The target is ribonuclease VapC from Cyanobacteriota.

Target sequence: MLVADTNVLIELFQPTANAEAVQAVWASDQDWHLPGLWIPEFRHILLKYLRSGAILLDEALAILADANAQFAHRTISVNTCECLAIAHRHGFSSYVAEFVLLARQLGCPLLTFDRKLLQLFPDVALKPGS

Starting nanobody, numbered sequentially along the chain: QVQLQESGGGLVQAGDSLRLSCTTSGSILSFRTMGWFRQAPGEEREFGASIYFFDRTKYADSVKGRFTISRDNAKNTVYLQMNSLKAEDTAVYYCAASKRYNAVKEEEYQYWGQGTQVTVSS

The two are predicted to dock like this:
């Protein structure tokens, strides 16, 4: 069981050089959970790929439908007051706090490529392939 | 350059099974869709099957239930298991790869193998 950051999740659908590491984790553990923030973040990442011309609109819509089908029922709420408190304490965005708090709530790793999270939360944050 | 190499073609009897393989020169994960197409003599090349992320698959109606596409990412290999072969399955079979998500149309595939002949005698 693990929590996936949106920048890890996207590698299952729009692979980069990181895809091999992410796919290896998926092959060994398919029990992934995400906070509700993943939906608008994932959609915005797809929009950036659309704007760059890396994907077409019909592709982006198909990816979004598949991601929702696979992960919508794996979405878990976190305490919004605690998100604000941890974000204030550590000086990062409250968006990021949702991922960290979910991982702590579930007692499992947070998979992320975010270097700031890996530095600030080495107790829960893991980079794929490390 | 990306290279695709098919193997496993040959002559078989109607009702037999045959398994085609396609290896890539680089990581198979660099593609979002892998597919098999076929071309019978005098006909246009047609879609057979495709596989993309989460091992989701699509099949042409003519092969659905008889053919199975699969992949082994560690071996950079895509397979086509062909069961209950018919004379109408006689064709050159092409492996193809696409950077597009969920590609099914021929023009959506950028990389092609040279093809392997499958002949089904009645």
């Amino acid at each position: 069981m693990l929590v996936a950051d949106t920048n890890v999740l996207i590698e299952l659908f729009q692979p980069t050089a990181n895809a091999e590491a992410v796919q290896a984790v998926w092959a060994s553990d398919q029990d992934w959970h995400l906070p509700g923030l993943w939906i608008p973040e994932f959609r915005h990442i797809l929009l950036k790929y659309l704007r760059s011309g890396a994907i077409l609109l019909d592709e982006a819509l198909a990816i979004l439908a598949d991601a929702n089908a696979q992960f919508a029922h794996r979405t878990i709420s976190v305490n919004t007051c605690e998100c604000l408190a941890i974000a204030h304490r550590h000086g990062f965005s409250s968006y990021v706090a949702e991922f960290v708090l979910l991982a702590r709530q579930l007692g499992c790793p947070l998979l992320t490529f975010d270097r700031k999270l890996l530095q600030l939360f080495p107790d829960v944050a893991l980079k794929p392939g490390s | 350059q990306v290279q695709l190499q098919e193997s496993g073609g040959g002559l078989v009897q109607a009702g037999d099974s045959l398994r085609l393989s396609c290896t890539t020169s680089g990581s198979i994960l660099s593609f979002r869709t892998m597919g098999w197409f076929r071309q019978a003599p005098g006909e246009e090349r047609e879609f057979g099957a495709s596989i993309y992320f989460f091992d989701r698959t699509k099949y042409a109606d003519s092969v659905k239930g008889r053919f199975t596409i699969s992949r082994d990412n560690a071996k950079n290999t895509v397979y086509l298991q062909m069961n209950s072969l018919k004379a109408e399955d006689t064709a050159v079979y092409y492996c193809a790869a696409s950077k597009r998500y969920n590609a099914v149309k021929e023009e959506e595939y950028q990389y092609w193998g040279q093809g392997t002949q499958v002949t089904v005698s009645s």

All structures and outcomes here are unverified predictions from a model, not measurements.

The first round tries A103→L in the binder's CDR3, and predicted affinity falls. The alanine has no lasting contact with the target, and with leucine the model cannot place the binder reliably, so contacts offer no explanation. The starting design remains the parent.

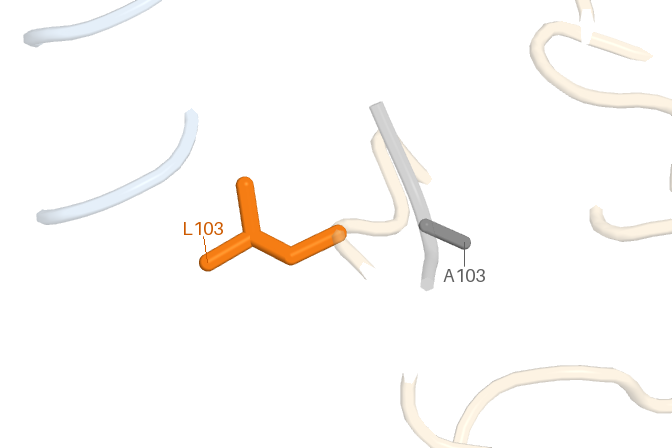
A103→L overlaid on the parent's pose, with no target residue near enough to draw; close-ups show old side chains in gray, new ones in orange and target residues in blue. Dashes in these pictures mark polar contacts in a single prediction; only those that persist from model to model count as bonds in the text.

Next comes K105→R, also in CDR3, which looks binding-neutral in the model. The positive charge is preserved, and neither side chain holds on to the target. The parent stays.

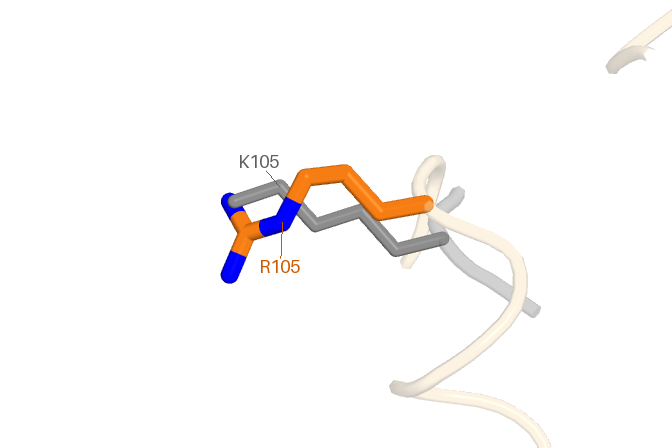
K105→R, with no target residue near enough to draw.

With A103→L/K105→R/E108→L in CDR3, the binder is predicted to outperform the parent. None of these positions had a stable contact before. Now the pose shifts: R105 lies against the target's L56 and forms a salt bridge with its D58, L103 grazes the target's A62, and L108 stays unengaged.

Elsewhere, the binder's R32 gives up a hydrogen bond to target Q14 and a salt bridge to E59, and bonds to the backbone of L12. The binder's F53 moves from target F13 to W26. Since the first two mutations did not help singly and E108→L is untested alone, the credit belongs to the combination, which becomes the parent.

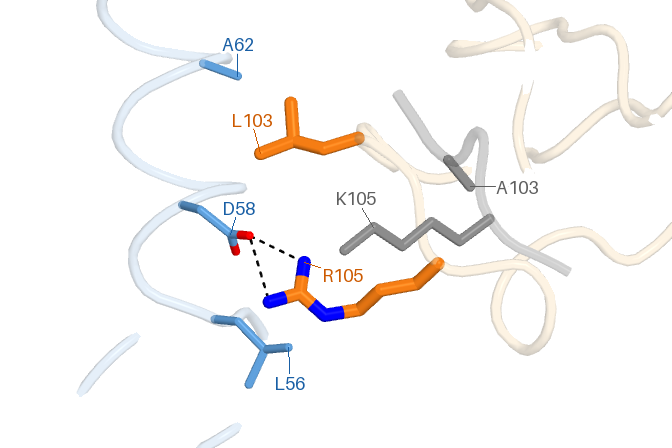
K105→R and A103→L with target L56, D58 and A62.

F53→L/F54→H/Y101→P, spanning CDR2 and CDR3, is predicted to reduce binding sharply. In the parent, F53 rests on the target's W26, and F54 nestles among its L12, F13, W26, Q70 and F71. Y101 covers target F13, A62, I63 and D66, hydrogen-bonding to the last. The variant has no dependable pose. Losing three aromatic side chains from a largely hydrophobic patch is a plausible cause, though the blame cannot be divided.

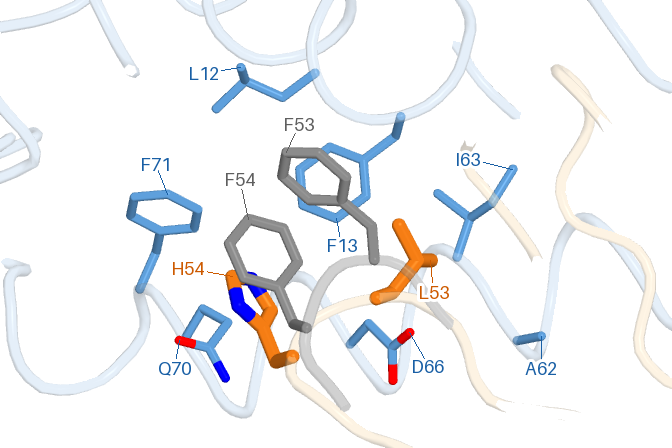
F54→H and F53→L overlaid on the parent's pose, with target residues including L12, F13, Q70 and F71.

For L103→V, computed affinity is much lower than the parent's. Leucine's light touch on target A62 becomes valine's light touch on E59, and the salt bridge from binder R105 to target D58 disappears. In this pose, leucine may help hold CDR3 where that bridge can form.

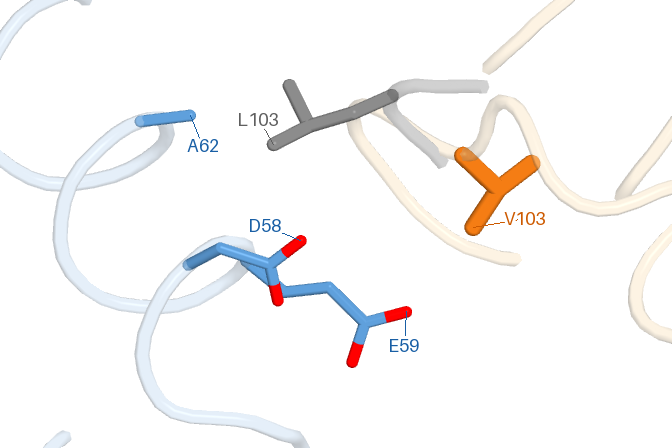
L103→V with target D58, E59 and A62.

F53→L/L103→V/L108→E brings a large predicted loss. It replaces the side chains that meet target W26 and A62 and restores glutamate at noncontacting position 108, leaving the binding mode uncertain. The valine was very costly alone, so this says little about the other two mutations.

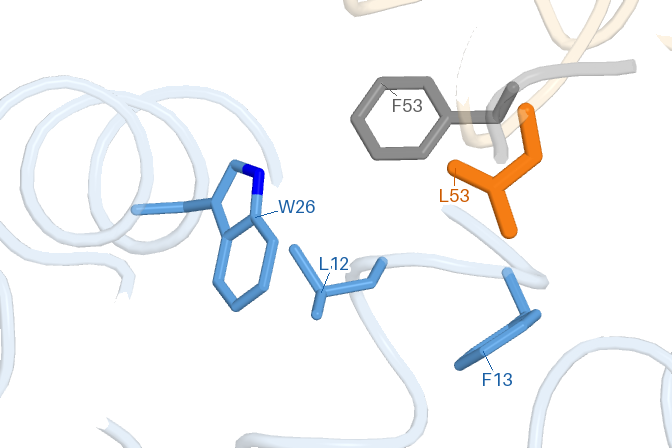
F53→L with target L12, F13 and W26.

In the model, R56→K/Y101→F/R105→L seems to hurt binding badly. The parent's R56, in CDR2, leans on target D66. Lysine keeps its charge, but phenylalanine lacks the hydroxyl Y101 offers to D66, and leucine cannot pair with target D58. No reliable pose emerges, and weaker polar anchoring is only a possible reason.

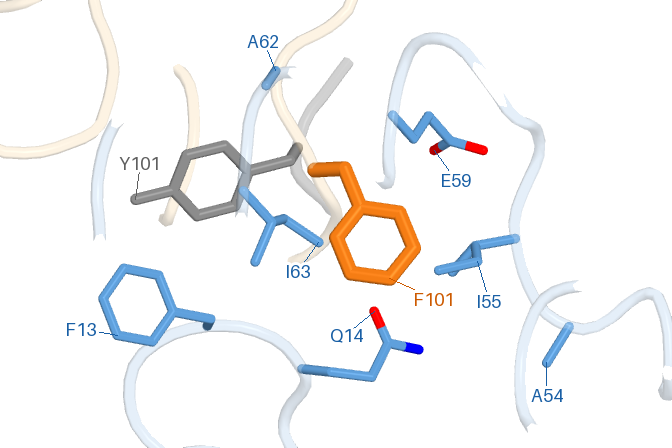
Y101→F overlaid on the parent's pose, with target residues including F13, E59, A62 and I63.

With L29→T/Y101→F/L103→Y, the binder is expected to fall far short of the parent. L29, in CDR1, only brushes target Q23, and threonine makes it more polar. Position 101 again loses its hydroxyl, while 103 gains a bulky ring where leucine grazed target A62. The model settles on no clear complex, so the cause stays open.

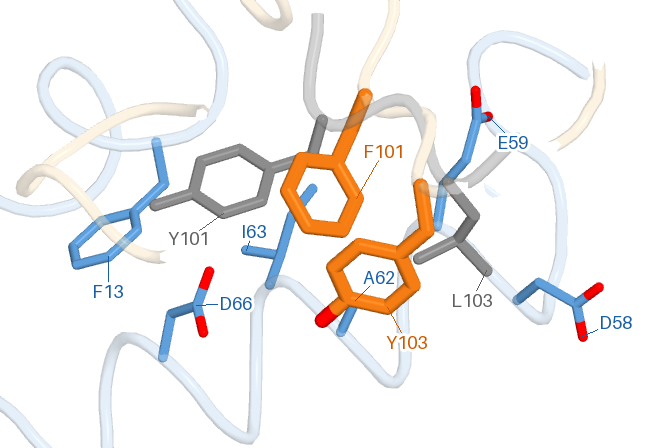
Y101→F and L103→Y with target F13, D58, E59, A62, I63 and D66.

The predicted call on Y101→S/R105→I/L108→W is greatly reduced binding. Serine is probably too small to span target F13, A62 and I63, isoleucine has no charge for D58, and tryptophan adds bulk at a position that had no contact. These are chemical inferences, as the variant cannot be placed with confidence.

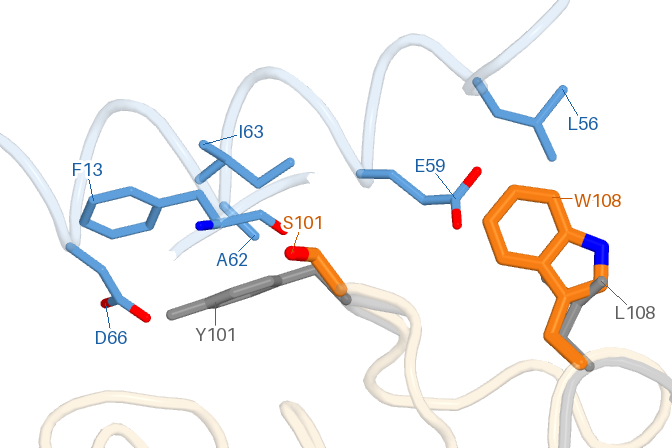
Y101→S and L108→W overlaid on the parent's pose, with target residues including F13, L56, A62 and I63.

R56→K/R100→Y/Y101→L also gives much lower computed affinity. The parent's R100, in CDR3, forms a salt bridge with target E59, which tyrosine cannot reproduce. Both binder residues that meet target D66 change as well. The pose is unresolved, no single culprit can be named, and the round-three design is still the parent.

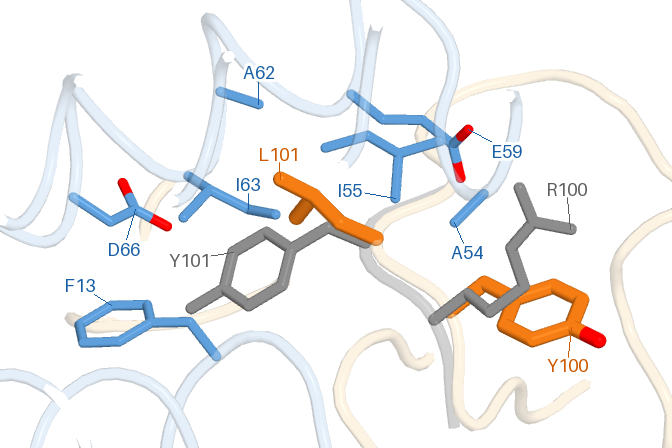
Y101→L and R100→Y overlaid on the parent's pose, with target residues including F13, E59, I63 and D66.

F53→L on its own yields a predicted loss. Phenylalanine sits against the target's W26, whereas leucine settles against its L12. Both are hydrophobic, so the broad, flat ring probably fits this surface better.

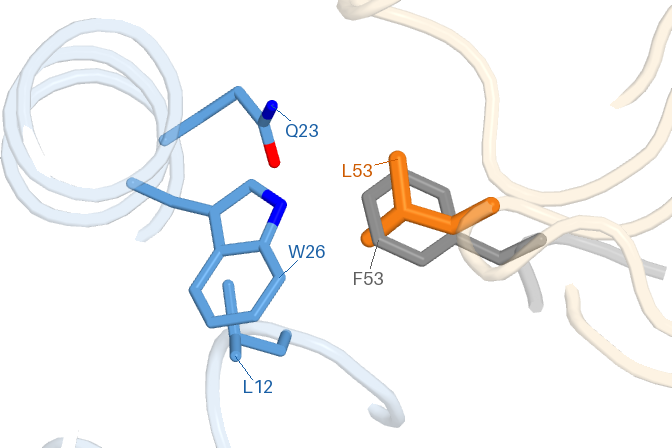
F53→L with target L12, Q23 and W26.

R32→I/L103→Y/R105→Y seems very harmful to modelled binding. The parent's R32, in CDR1, hydrogen-bonds to the backbone of target E11 and L12 and lies along L12, F13 and P15. Isoleucine's side chain cannot make those bonds, and tyrosine at 105 cannot form the salt bridge to target D58. Either could matter, as could the ring at 103, but there is no trustworthy pose to check.

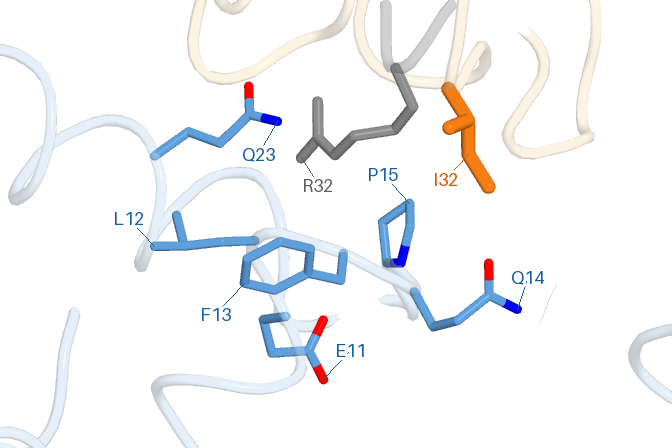
R32→I with target E11, L12, F13, Q14, P15 and Q23.

With K58→Y in its CDR2, the binder is predicted to beat the parent. Neither lysine nor tyrosine keeps a contact with the target, so the interface does not explain the gain. This variant becomes the parent.

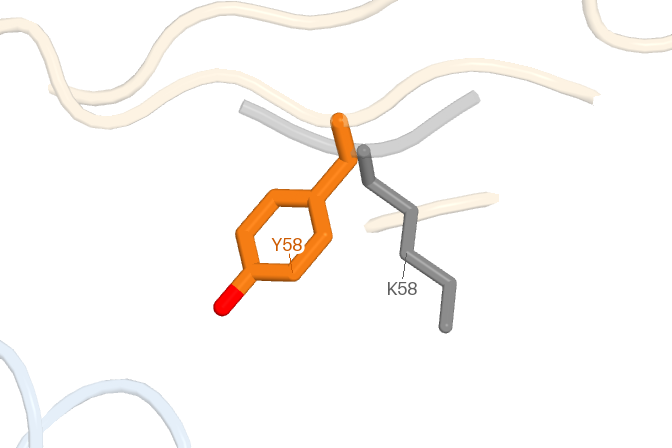
K58→Y, with no target residue near enough to draw.

F53→L returns on this new background, and the prediction is weaker binding. Contact with target W26 gives way to a faint one with L12, and the binder's R32 slips off target F13. This supports a preference for the ring at 53.

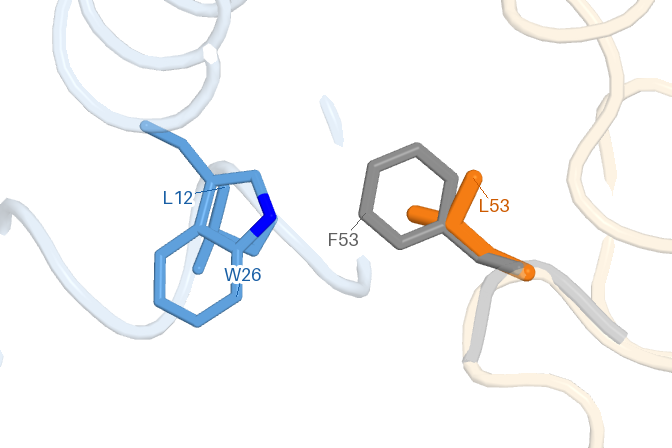
F53→L with target L12 and W26.

For L29→V/Y101→N/R105→G, expected affinity is far below the parent's. Valine shortens a marginal contact with target Q23, asparagine removes the ring over F13, A62 and I63, and glycine removes the side chain serving L56 and D58. The latter two look more serious, though the model finds no convincing arrangement to confirm it.

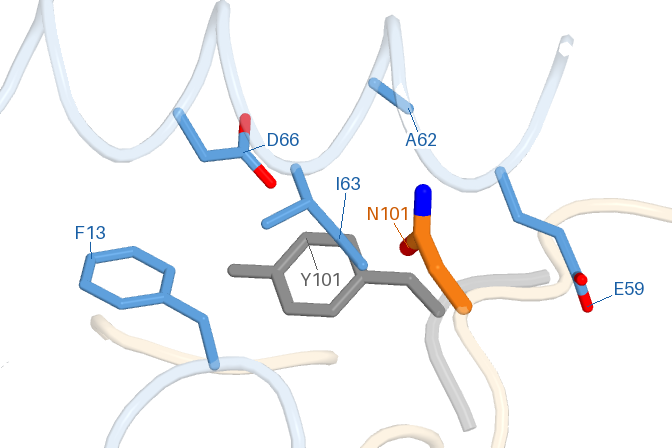
Y101→N with target F13, E59, A62, I63 and D66.

R32→L produces a predicted drop in affinity. Leucine still touches target F13 and P15, but loses both the contact with L12 and the hydrogen bond to its backbone. Arginine probably suits this spot because it offers a long carbon stem with hydrogen-bond donors at the tip.

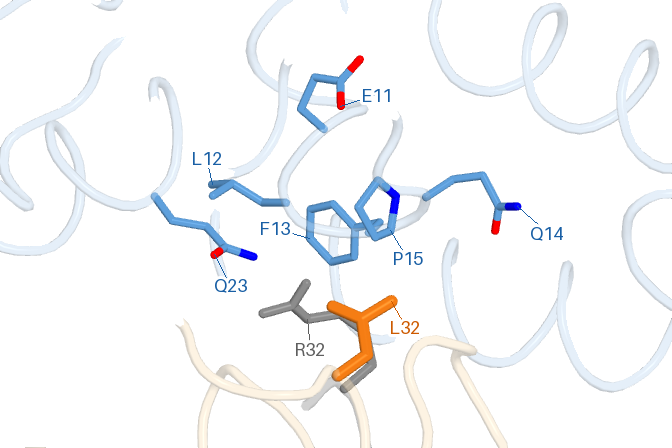
R32→L with target E11, L12, F13, Q14, P15 and Q23.

Y52→L, in CDR2, seems to help binding in the model. Tyrosine presses against target A62, while leucine only skims A62 and D66. Around it, binder F53 gains contact with target Q23 and L103 with D58, while R32 leaves target F13 and F54 leaves L12. The smaller side chain may let neighboring residues settle better. This variant becomes the parent.

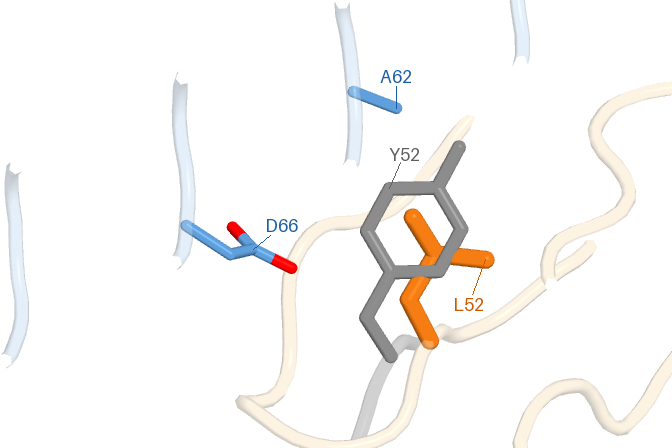
Y52→L with target A62 and D66.

Y101→N alone is predicted to weaken binding severely. Asparagine keeps contact with target I63 and hydrogen-bonds to the backbone of F13, but loses tyrosine's fit against F13, A62 and D66, along with its hydrogen bond to D66. Binder R56 also loses its salt bridge to D66, and F53 leaves target Q23, although F54 regains L12. Tyrosine appears to cover the hydrophobic patch and support the polar contacts beside it. The parent stays.

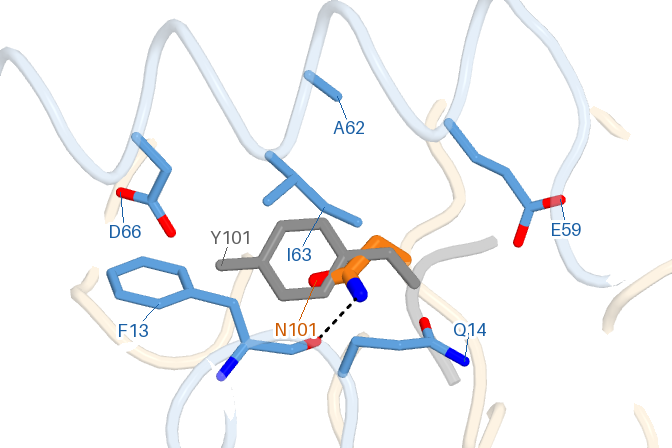
Y101→N with target F13, Q14, E59, A62, I63 and D66.

The best design carries Y52→L/K58→Y/A103→L/K105→R/E108→L. It is predicted to bind far better than the start, with a confidently modelled interface.

Final sequence: QVQLQESGGGLVQAGDSLRLSCTTSGSILSFRTMGWFRQAPGEEREFGASILFFDRTYYADSVKGRFTISRDNAKNTVYLQMNSLKAEDTAVYYCAASKRYNLVREELYQYWGQGTQVTVSS

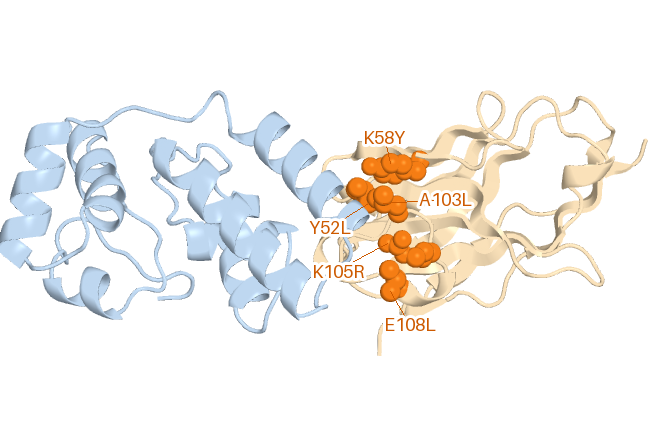
The final complex, with the target in pale blue, the binder in pale orange and side chains that differ from the start as orange spheres.

Against this target, the predictions favor aromatic side chains at the center of the interface. Binder Y101 covers target F13, A62 and I63 and hydrogen-bonds to D66. F54 meets target F13, W26, D66 and Q70, though it was never changed alone, and F53, ending up against Q23, does better than leucine.

Around that center, they favor arginines: binder R32 for the target's L12 backbone, R56 for D66, and R105 for L56 and D58, although only R32 was replaced by itself. Leucine is preferred at 52 and, in the company of R105 and L108, at 103. Tyrosine at binder position 58 helps without a visible contact.

The mutations to avoid are Y101→N, L103→V, F53→L and R32→L, each a predicted loss on its own. Every combination that replaced Y101 also fared much worse, so the predictions favor keeping that tyrosine and refining the loops around it.